Side-chain choices for a nanobody against ATP synthase subunit C

The site on A-type ATP synthase subunit C (atpC) from Archaeoglobus fulgidus posed a problem of mixed chemistry. Its mostly helical surface set aliphatic and aromatic side chains among charges of both signs, so a binder had to cover nonpolar groups without leaving charged ones short of water or a partner. The binder here was a nanobody. All structures and outcomes below were computed with a structural model, and are plausible but untested predictions.

Target sequence: MITMIYKGNRAAWAYIVARTKVMKSRLLKPEDFRKLLNMEFDEIVRYIGETEYKKEIDELGYKFTGPRLLDHALYANLARTYRKLIEVSFGASKFLIMKYLEKWDVWNIINIIRGKMANVQPEVVDDILVPAGERDMDFWKTLLVKDIEEIVKSFEGTPYYEPLSKIGSEDMSKIEDGLYKVYYRELLKLNPSDFAMKLFLDFIKMEIDIRNVKTLLRLKAEDATPDEIMECTIPGGYELTEEELRKLAAMPIDEMIKALEGYWFWNDVQIEGKEVAAVEIEFDKVWIKTISKRASNYPLSILPVLQYIVLKKVEVDNLRVLGWGKYYGLPSEEIERQMVIL

Starting nanobody: QVQLQESGGGLVQAGGSLRLSCTTSGRTLATYAFSWFRQAPGEEREFVGAISSSGGRTLYADSVKGRFTISRDNAKNTFYLQMNSLKTEDTAVYYCAAKYVYRWFVNPSELNYWGQGTQVTVSS

In silico complex, binder last:
């Protein structure tokens, strides 16, 4: 009898949620970002070195400088943080956390292959690897020195082999989309046998909607055909089903934008006068607001944990934009425009 | 689907000028930011400058500021680097790159598309 292995209990959820609340309390606040925006690059590194990133900054500061130090430290901290969540979890919470974090294998695959195609040195790609999924850092470091054919062979017998086997015969963008399609397809195979699993699957489907609306808007602005758009979208959205996506993709862009107003993710989003990049940031803000509200409504569930996982990534992304922007000498207003701060 | 091709490289004397072009094919470039990078033998690939998708914001590395100008012509699907007052240390292979996401200031391994590169050689 295996029914107990996929069902959480109140004690398991209470424990992981309590641990997650402590970790969440260490996230940087909006006022921290206000201070950081007024700093120069070296000051930013020192400020971050006094936060929960201290360990990584201290350990890597003797080997790396500049934006590479920041990238490596931020992604190393992200990986350590995610591995800690797995370590302190058990039962259903551990299973779901591990399944969700498998996306980081996709991240690592994509960046290793892109780096090889662009002749980027393996050491630079290593700065942004996140060993938080199924494979450990030793596995990823081995791939850094392999050629693309050997990398593809390393995934034989996994669902990821199919999109990877098409390298050389299809555009890299289609390979990347294929990898994420595999990731989400495997998640959507999970059986919604109880309420905890339903909360997880609804979260995944809503995440797919956010990904797909960004893809739809980007490709429409690029004058892509409806068939090209459908090839790039992920099946299994919450409200953006394949049928809904096909209807939207066939519309003129002005009609499509009006139709989007009827979906859960449309919350005061203003398209007129904005670049696609600015609109995508608005969807990210809506996503964070939505997952935060749902986590508040279901405080003894996987949702507070998933909320934290998302918020930690957003913090890392904001710090990367800040660090690179300051290093390149970009005005603070332009840097802030690229950040997701609520 | 986006393919990038650099052109306009060559040999030029110090103090001279050269204009590089990066032509794209495939879908429209309205949502792409573009960057120039360069790489001298035995050195890491170095950021030269970038231009936003709208063309309203440009950024230059300190080593080229005031000498190089980046521009774009979306109607021609072309992205330019005008290089003036060239120095021997500007000798490198120059690459154009594009990124279609909203965070365009990232590690080079994350840029979506790269050109093949064009050699610029500045003689004394």
């Amino acid at each position: 009898m295996i029914t107990m292995i996929y069902k959480g209990n109140r004690a398991a959820w209470a424990y992981i949620v309590a641990r997650t609340k402590v970790m969440k309390s260490r996230l940087l606040k909006p006022e921290d970002f206000r201070k950081l925006l007024n700093m120069e690059f070296d000051e930013i590194v020192r400020y971050i070195g006094e936060t929960e990133y201290k360990k990584e900054i201290d350990e890597l500061g003797y080997k790396f400088t500049g934006p590479r130090l920041l990238d490596h430290a931020l992604y190393a901290n992200l990986a350590r943080t995610y591995r800690k969540l797995i370590e302190v979890s058990f039962g259903a919470s551990k299973f779901l956390i591990m399944k969700y974090l498998e996306k980081w294998d996709v991240w690592n695959i994509i960046n290793i292959i892109r780096g090889k195609m662009a002749n980027v040195q393996p050491e630079v790609v290593d700065d942004i690897l996140v060993p938080a999924g199924e494979r450990d850092m030793d596995f990823w470091k081995t791939l850094l020195v392999k050629d693309i054919e050997e990398i593809v062979k390393s995934f034989e017998g996994t669902p990821y082999y199919e999109p990877l086997s098409k390298i050389g015969s299809e555009d890299m963008s289609k390979i990347e989309d294929g990898l994420y399609k595999v990731y989400y397809r495997e998640l959507l195979k999970l059986n919604p046998s109880d309420f905890a699993m339903k909360l997880f699957l609804d979260f995944i489907k809503m995440e797919i909607d956010i990904r797909n609306v960004k893809t739809l808007l980007r490709l429409k602005a690029e004058d892509a055909t409806p068939d090209e758009i459908m090839e790039c979208t992920i099946p299994g959205g919450y409200e953006l089903t394949e049928e809904e996506l096909r209807k939207l993709a066939a519309m003129p862009i002005d009609e499509m934008i009006k139709a989007l107003e009827g979906y859960w993710f449309w919350n005061d989003v203003q398209i007129e006068g904005k670049e696609v990049a600015a609109v995508e940031i608005e969807f990210d803000k809506v996503w964070i607001k939505t997952i935060s509200k749902r986590a508040s409504n279901y405080p003894l569930s996987i949702l507070p944990v998933l909320q934290y996982i998302v918020l930690k990534k957003v913090e890392v992304d904001n710090l990367r934009v800040l660090g690179w922007g300051k290093y390149y000498g970009l005005p603070s207003e332009e840097i802030e425009r690229q950040m997701v701060i609520l | 689907q986006v393919q990038l091709q650099e052109s306009g490289g060559g040999l030029v004397q110090a103090g001279g000028s050269l204009r590089l072009s990066c032509t794209t094919s495939g879908r429209t470039l309205a949502t792409y930011a573009f960057s120039w990078f360069r790489q001298a033998p035995g050195e890491e690939r170095e950021f030269v400058g970038a231009i936003s998708s709208s063309g309203g914001r440009t950024l230059y590395a300190d080593s080229v500021k005031g000498r190089f100008t980046i521009s774009r012509d979306n109607a021609k699907n072309t992205f330019y680097l005008q290089m003036n007052s060239l120095k021997t240390e500007d000798t490198a292979v120059y690459y154009c790159a594009a990124k279609y996401v909203y965070r365009w200031f990232v590690n080079p391994s994350e840029l979506n598309y790269w050109g093949q590169g064009t050699q610029v050689t500045v003689s004394s």

Residues are numbered sequentially along each chain, not by an antibody scheme. Each design was built on and compared with the incumbent, the best design up to that point, which at first was the starting nanobody.

1. Mutating asparagine 107 to tyrosine, in the nanobody's third binding loop (CDR3), left predicted binding about the same. The asparagine had rested against the target's Ile128. The ring also reached Asp71, Val124 and Trp324 and hydrogen-bonded to Asp127. However, the binder's Tyr102 and Arg103 lost hydrogen bonds to the target, which may have offset the broader contact. The mutation was not kept.

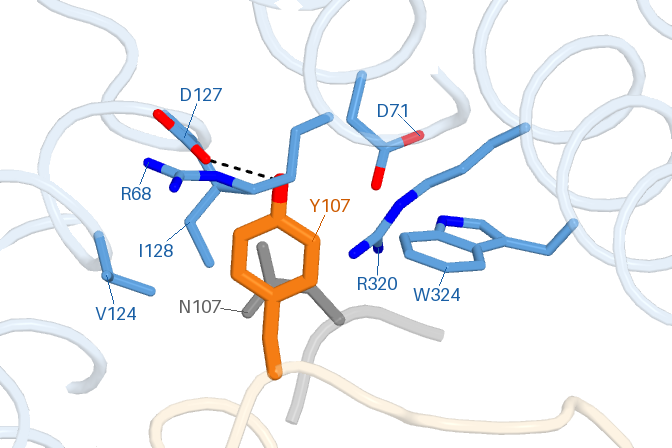
Asparagine 107 (gray, old) to tyrosine (orange, new), with target residues in blue, including Asp71, Asp127, Ile128 and Trp324. These views use one predicted model apiece and draw its polar contacts as dashes; the text counts only contacts that most of the models share.

2. Serine 109 to tyrosine, also in CDR3, was neither favored nor disfavored by the calculation. The serine had only grazed the target's Asn111, Arg114, Val120, Val125 and Ile128. Tyrosine lay against Val120 and Val124, but the binder's Asn107 and Glu110 came away from Ile128, suggesting that the ring fitted at its neighbors' expense. The incumbent stayed.

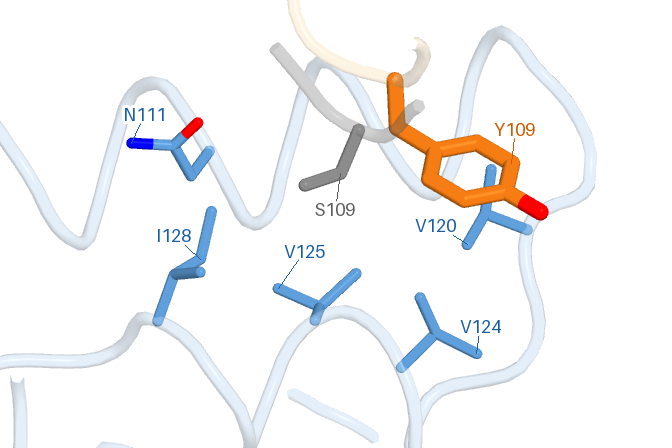
Serine 109 to tyrosine, beside the target's Val120, Val124 and Ile128.

3. Serine 109 to valine was predicted to improve binding. In place of serine's glancing contacts, valine settled against the target's Asn111, Val120 and Ile128. A compact, branched hydrocarbon plausibly suited this largely aliphatic patch, covering it without the bulk of a ring. Although the binder's Arg57 lost its salt bridge to the target's Glu334, this design became the incumbent.

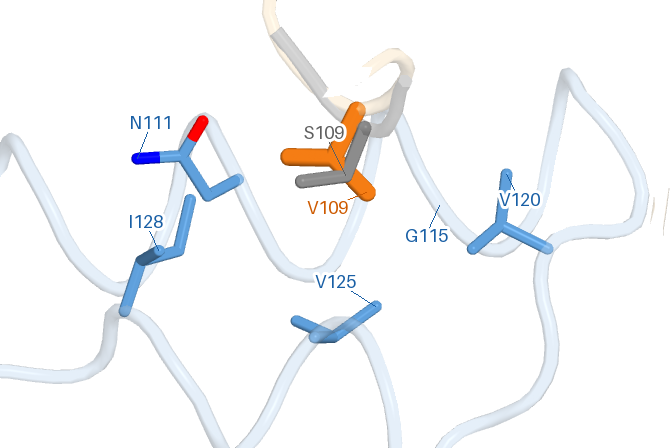
Serine 109 to valine, with the target's Asn111, Val120, Val125 and Ile128.

4. Alanine 30 to serine in CDR1 was combined with leucine 111 to tyrosine and asparagine 112 to aspartate in CDR3, and the modelled interface improved. Asn112 had only skimmed the target's Arg114, whereas the negatively charged aspartate formed a salt bridge with it. The binder's residue 111 remained at the fringe of that arginine, and Ser30 brushed the target's Ala221 where alanine had made no lasting contact. The salt bridge was the most visible change, but no single mutation could be given the credit. All three were carried forward.

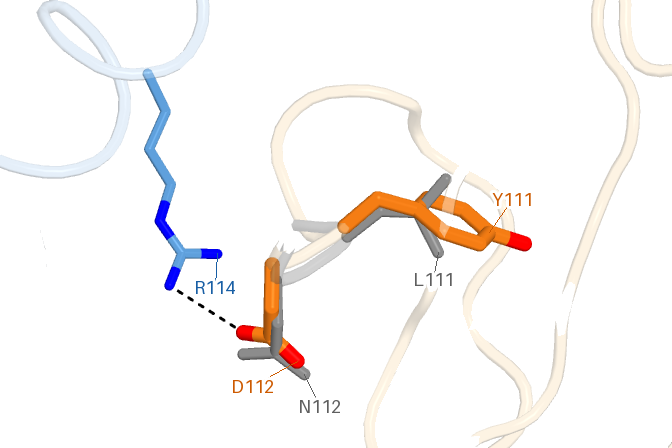
Asparagine 112 to aspartate and leucine 111 to tyrosine, near the target's Arg114.

5. With asparagine 107 to threonine, the nanobody was expected to bind about as well as before. In the incumbent, the asparagine touched the target's Ile128 and hydrogen-bonded to the backbone of Val124. Threonine gave up both for contact with Trp324, an apparently even trade that was not adopted.

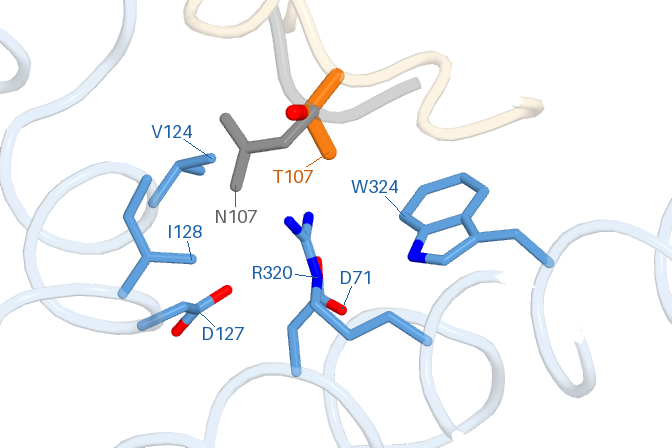
Asparagine 107 to threonine, among the target's Val124, Ile128 and Trp324.

6. Tyrosine 102 to arginine, in CDR3, made no appreciable difference to the calculation. The tyrosine had lain along the target's Glu280, Ile281 and Asp284, hydrogen-bonding to the last. Arginine formed salt bridges with both acids but came near the target's positive Lys214. Repulsion and the loss of the ring's contacts may have cancelled the attraction, and tyrosine was retained.

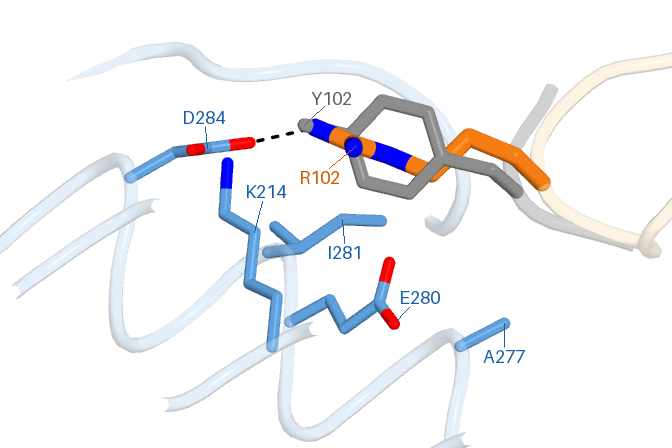
Tyrosine 102 to arginine, with the target's Lys214, Glu280, Ile281 and Asp284.

7. Asparagine 107 to serine was favored by the calculation. Like threonine, serine left the target's Val124 and Ile128 for Trp324. Elsewhere in the loop, Arg103 gained a backbone hydrogen bond to the target's Gln338, and Phe105 met the target's Gly325. The smaller side chain may have let CDR3 settle, though its own contacts did not explain its advantage over threonine. Ser107 joined the incumbent.

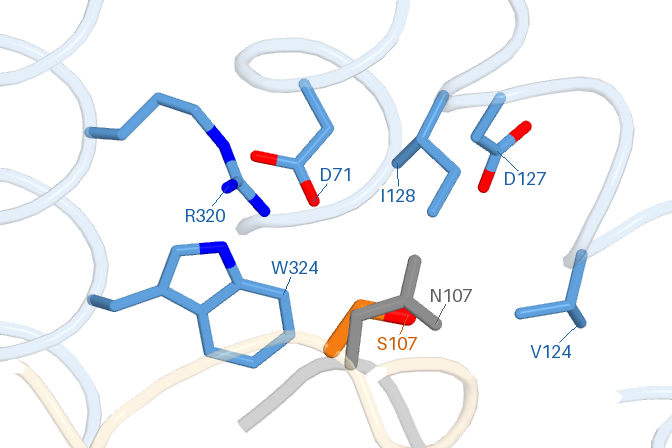
Asparagine 107 to serine, near the target's Val124, Ile128 and Trp324.

8. Aspartate 112 to tyrosine was expected to give a far weaker binder. The salt bridge to the target's Arg114 gave way to ring contacts with Arg114, Ser173 and Glu176. Farther off, the binder's Glu44 lost its salt bridge to the target's Arg68, and Thr31 its hydrogen bond to the target's Glu222. Lost charge, added bulk or both could have been responsible. Aspartate stayed.

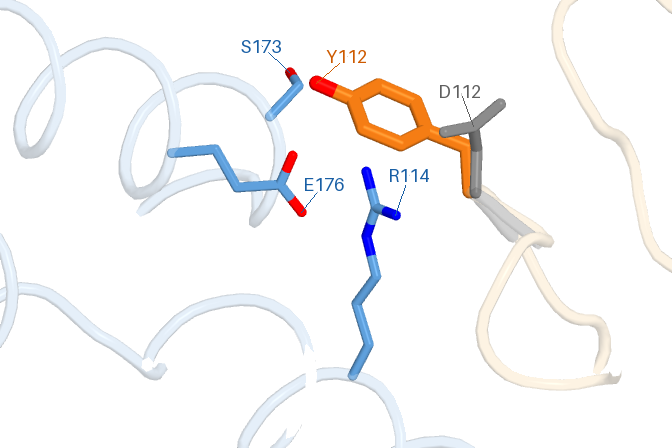
Aspartate 112 to tyrosine, with the target's Arg114, Ser173 and Glu176.

9. Returning valine 109 to serine had little effect on predicted binding. Valine's close fit with the target's Asn111, Val124, Val125 and Ile128 faded to light contact. Those changes did not explain why the reversal cost so little when design 3 had been favored; perhaps valine mattered less once the surrounding loop had changed. The incumbent kept Val109.

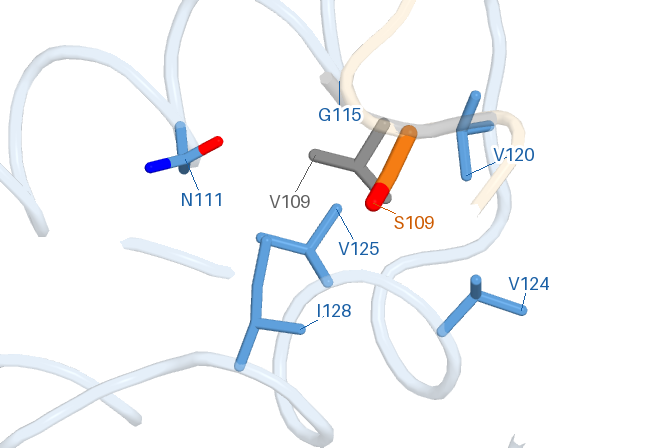
Valine 109 to serine, beside the target's Asn111, Val124, Val125 and Ile128.

10. Leucine 59 to phenylalanine, in CDR2, left the modelled interface about as good as it had been. Leucine had touched the target's Leu330, and the ring extended to Pro331 and Glu334 as well. A nonpolar ring presumably had little to offer the glutamate's charged end. The mutation was set aside.

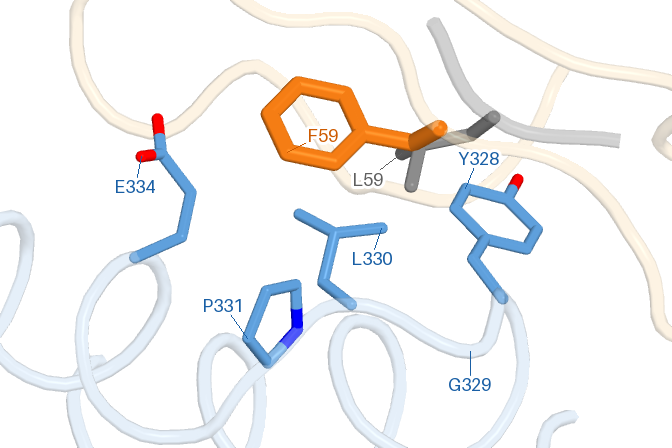
Leucine 59 to phenylalanine, with the target's Leu330, Pro331 and Glu334.

11. Leucine 59 to tyrosine was expected to make a stronger binder. Tyrosine preserved the contact with the target's Leu330 and reached Glu334, to which it donated a hydrogen bond. The binder's Trp104 also met Leu330, and its Tyr111 hydrogen-bonded to the target's Tyr328. Since phenylalanine had brought no gain, the hydroxyl was the likely source of the benefit. This design became the incumbent.

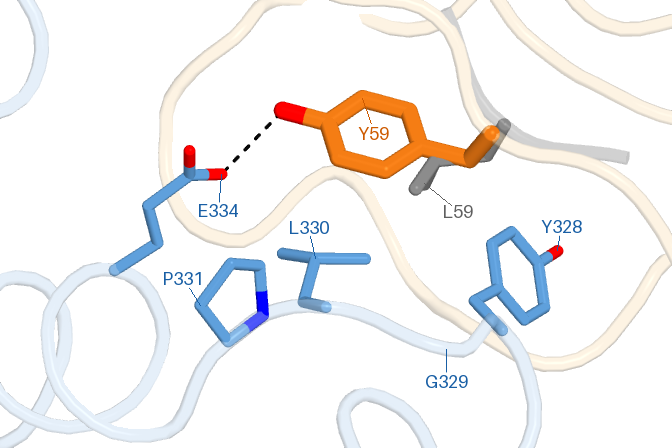
Leucine 59 to tyrosine, with the target's Tyr328, Leu330 and Glu334.

12. Aspartate 112 to alanine came out roughly level in the calculation. Alanine lost the salt bridge to the target's Arg114 and found no stable partner, while the binder's Tyr113 gained a hydrogen bond to the target's Asp171. The bridge therefore seemed dispensable, which pointed to tyrosine's bulk as the likelier problem in design 8. The incumbent was unchanged.

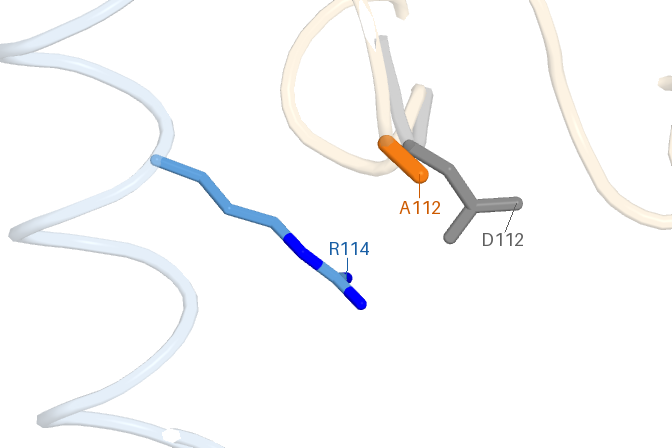
Aspartate 112 to alanine, next to the target's Arg114.

13. Serine 30 to histidine in CDR1, together with valine 101 to leucine and serine 107 to lysine in CDR3, probably impaired predicted binding. Residue 30 remained peripheral. Leu101 kept valine's backbone hydrogen bond to the target's Gln338 but lost its contact with Ala277. Lys107 still touched the target's Trp324 and added salt bridges to Asp71 and Asp127, although it approached the positive Arg68. The binder's Val109 also lost some of its contacts. Repulsion or crowding may have outweighed the new charge pairs, but the mutations could not be judged separately, and none was kept.

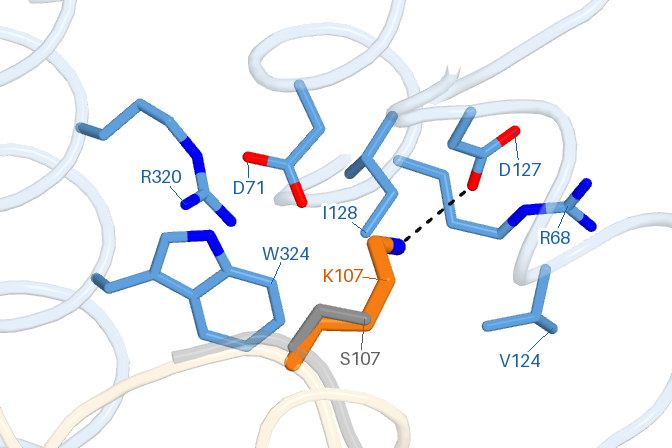
Serine 107 to lysine, among the target's Arg68, Asp71, Asp127 and Trp324.

14. With valine 109 to glutamine, the modelled interface deteriorated. Glutamine still touched the target's Val125 and Ile128, reached Val120 and hydrogen-bonded to the backbone of Val124, but lacked valine's snug contact with Asn111 and Val124. Because serine had been tolerated, polarity alone was an unlikely cause; a long, flexible amide may have been costly to hold in this nonpolar patch. Valine remained.

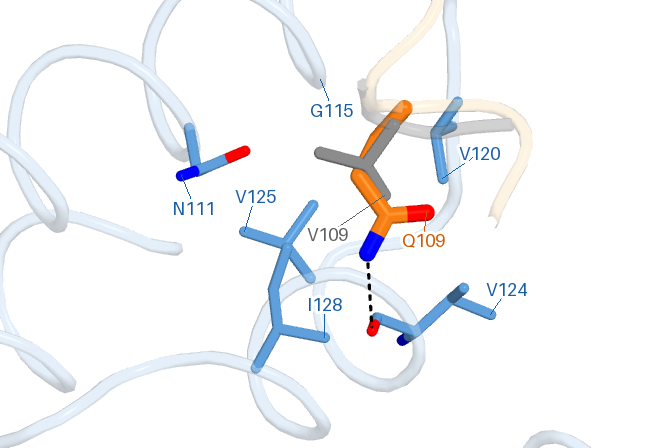
Valine 109 to glutamine, with the target's Asn111, Val120, Val124, Val125 and Ile128.

The best overall was design 11, which was predicted to bind far better than the starting nanobody. It differed from the start by Ser30, Tyr59, Ser107, Val109, Tyr111 and Asp112.

Final nanobody: QVQLQESGGGLVQAGGSLRLSCTTSGRTLSTYAFSWFRQAPGEEREFVGAISSSGGRTYYADSVKGRFTISRDNAKNTFYLQMNSLKTEDTAVYYCAAKYVYRWFVSPVEYDYWGQGTQVTVSS

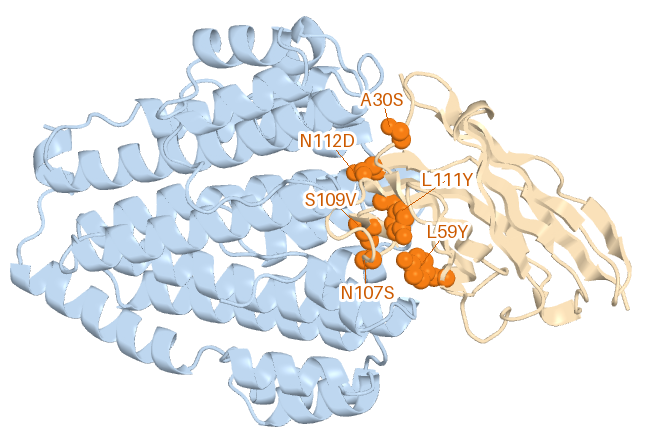
The whole final complex, with the target pale blue, the binder pale orange and the side chains that differ from the start as orange spheres.

The predictions favored an interface carried mainly by CDR3. The binder's Trp104 and Phe105 covered the nonpolar surface around the target's Tyr328 and Leu330, while its Tyr100 and Tyr102 hydrogen-bonded to the target's Glu280 and Asp284. The binder's Arg103 and Glu110 paired with the target's Asp317 and Arg320. Outside that loop, its Arg27, Glu44 and Arg57 bridged to the target's Glu222, Arg68 and Glu334. Of these binder positions only 102 was varied, so the other roles rested on modelled contacts alone.

Where side chains were compared, the calculation favored a hydroxyl-bearing ring at binder position 59, a small serine at 107 and a compact valine at 109, though valine's edge over serine depended on context. Position 112 accepted aspartate or alanine, and Ser30 and Tyr111 were favored only as part of a group. The predictions argued against a bulky ring at 112 and a long amide at 109. They also gave no reason to add a positive charge for its salt bridges where a basic target residue lay close by.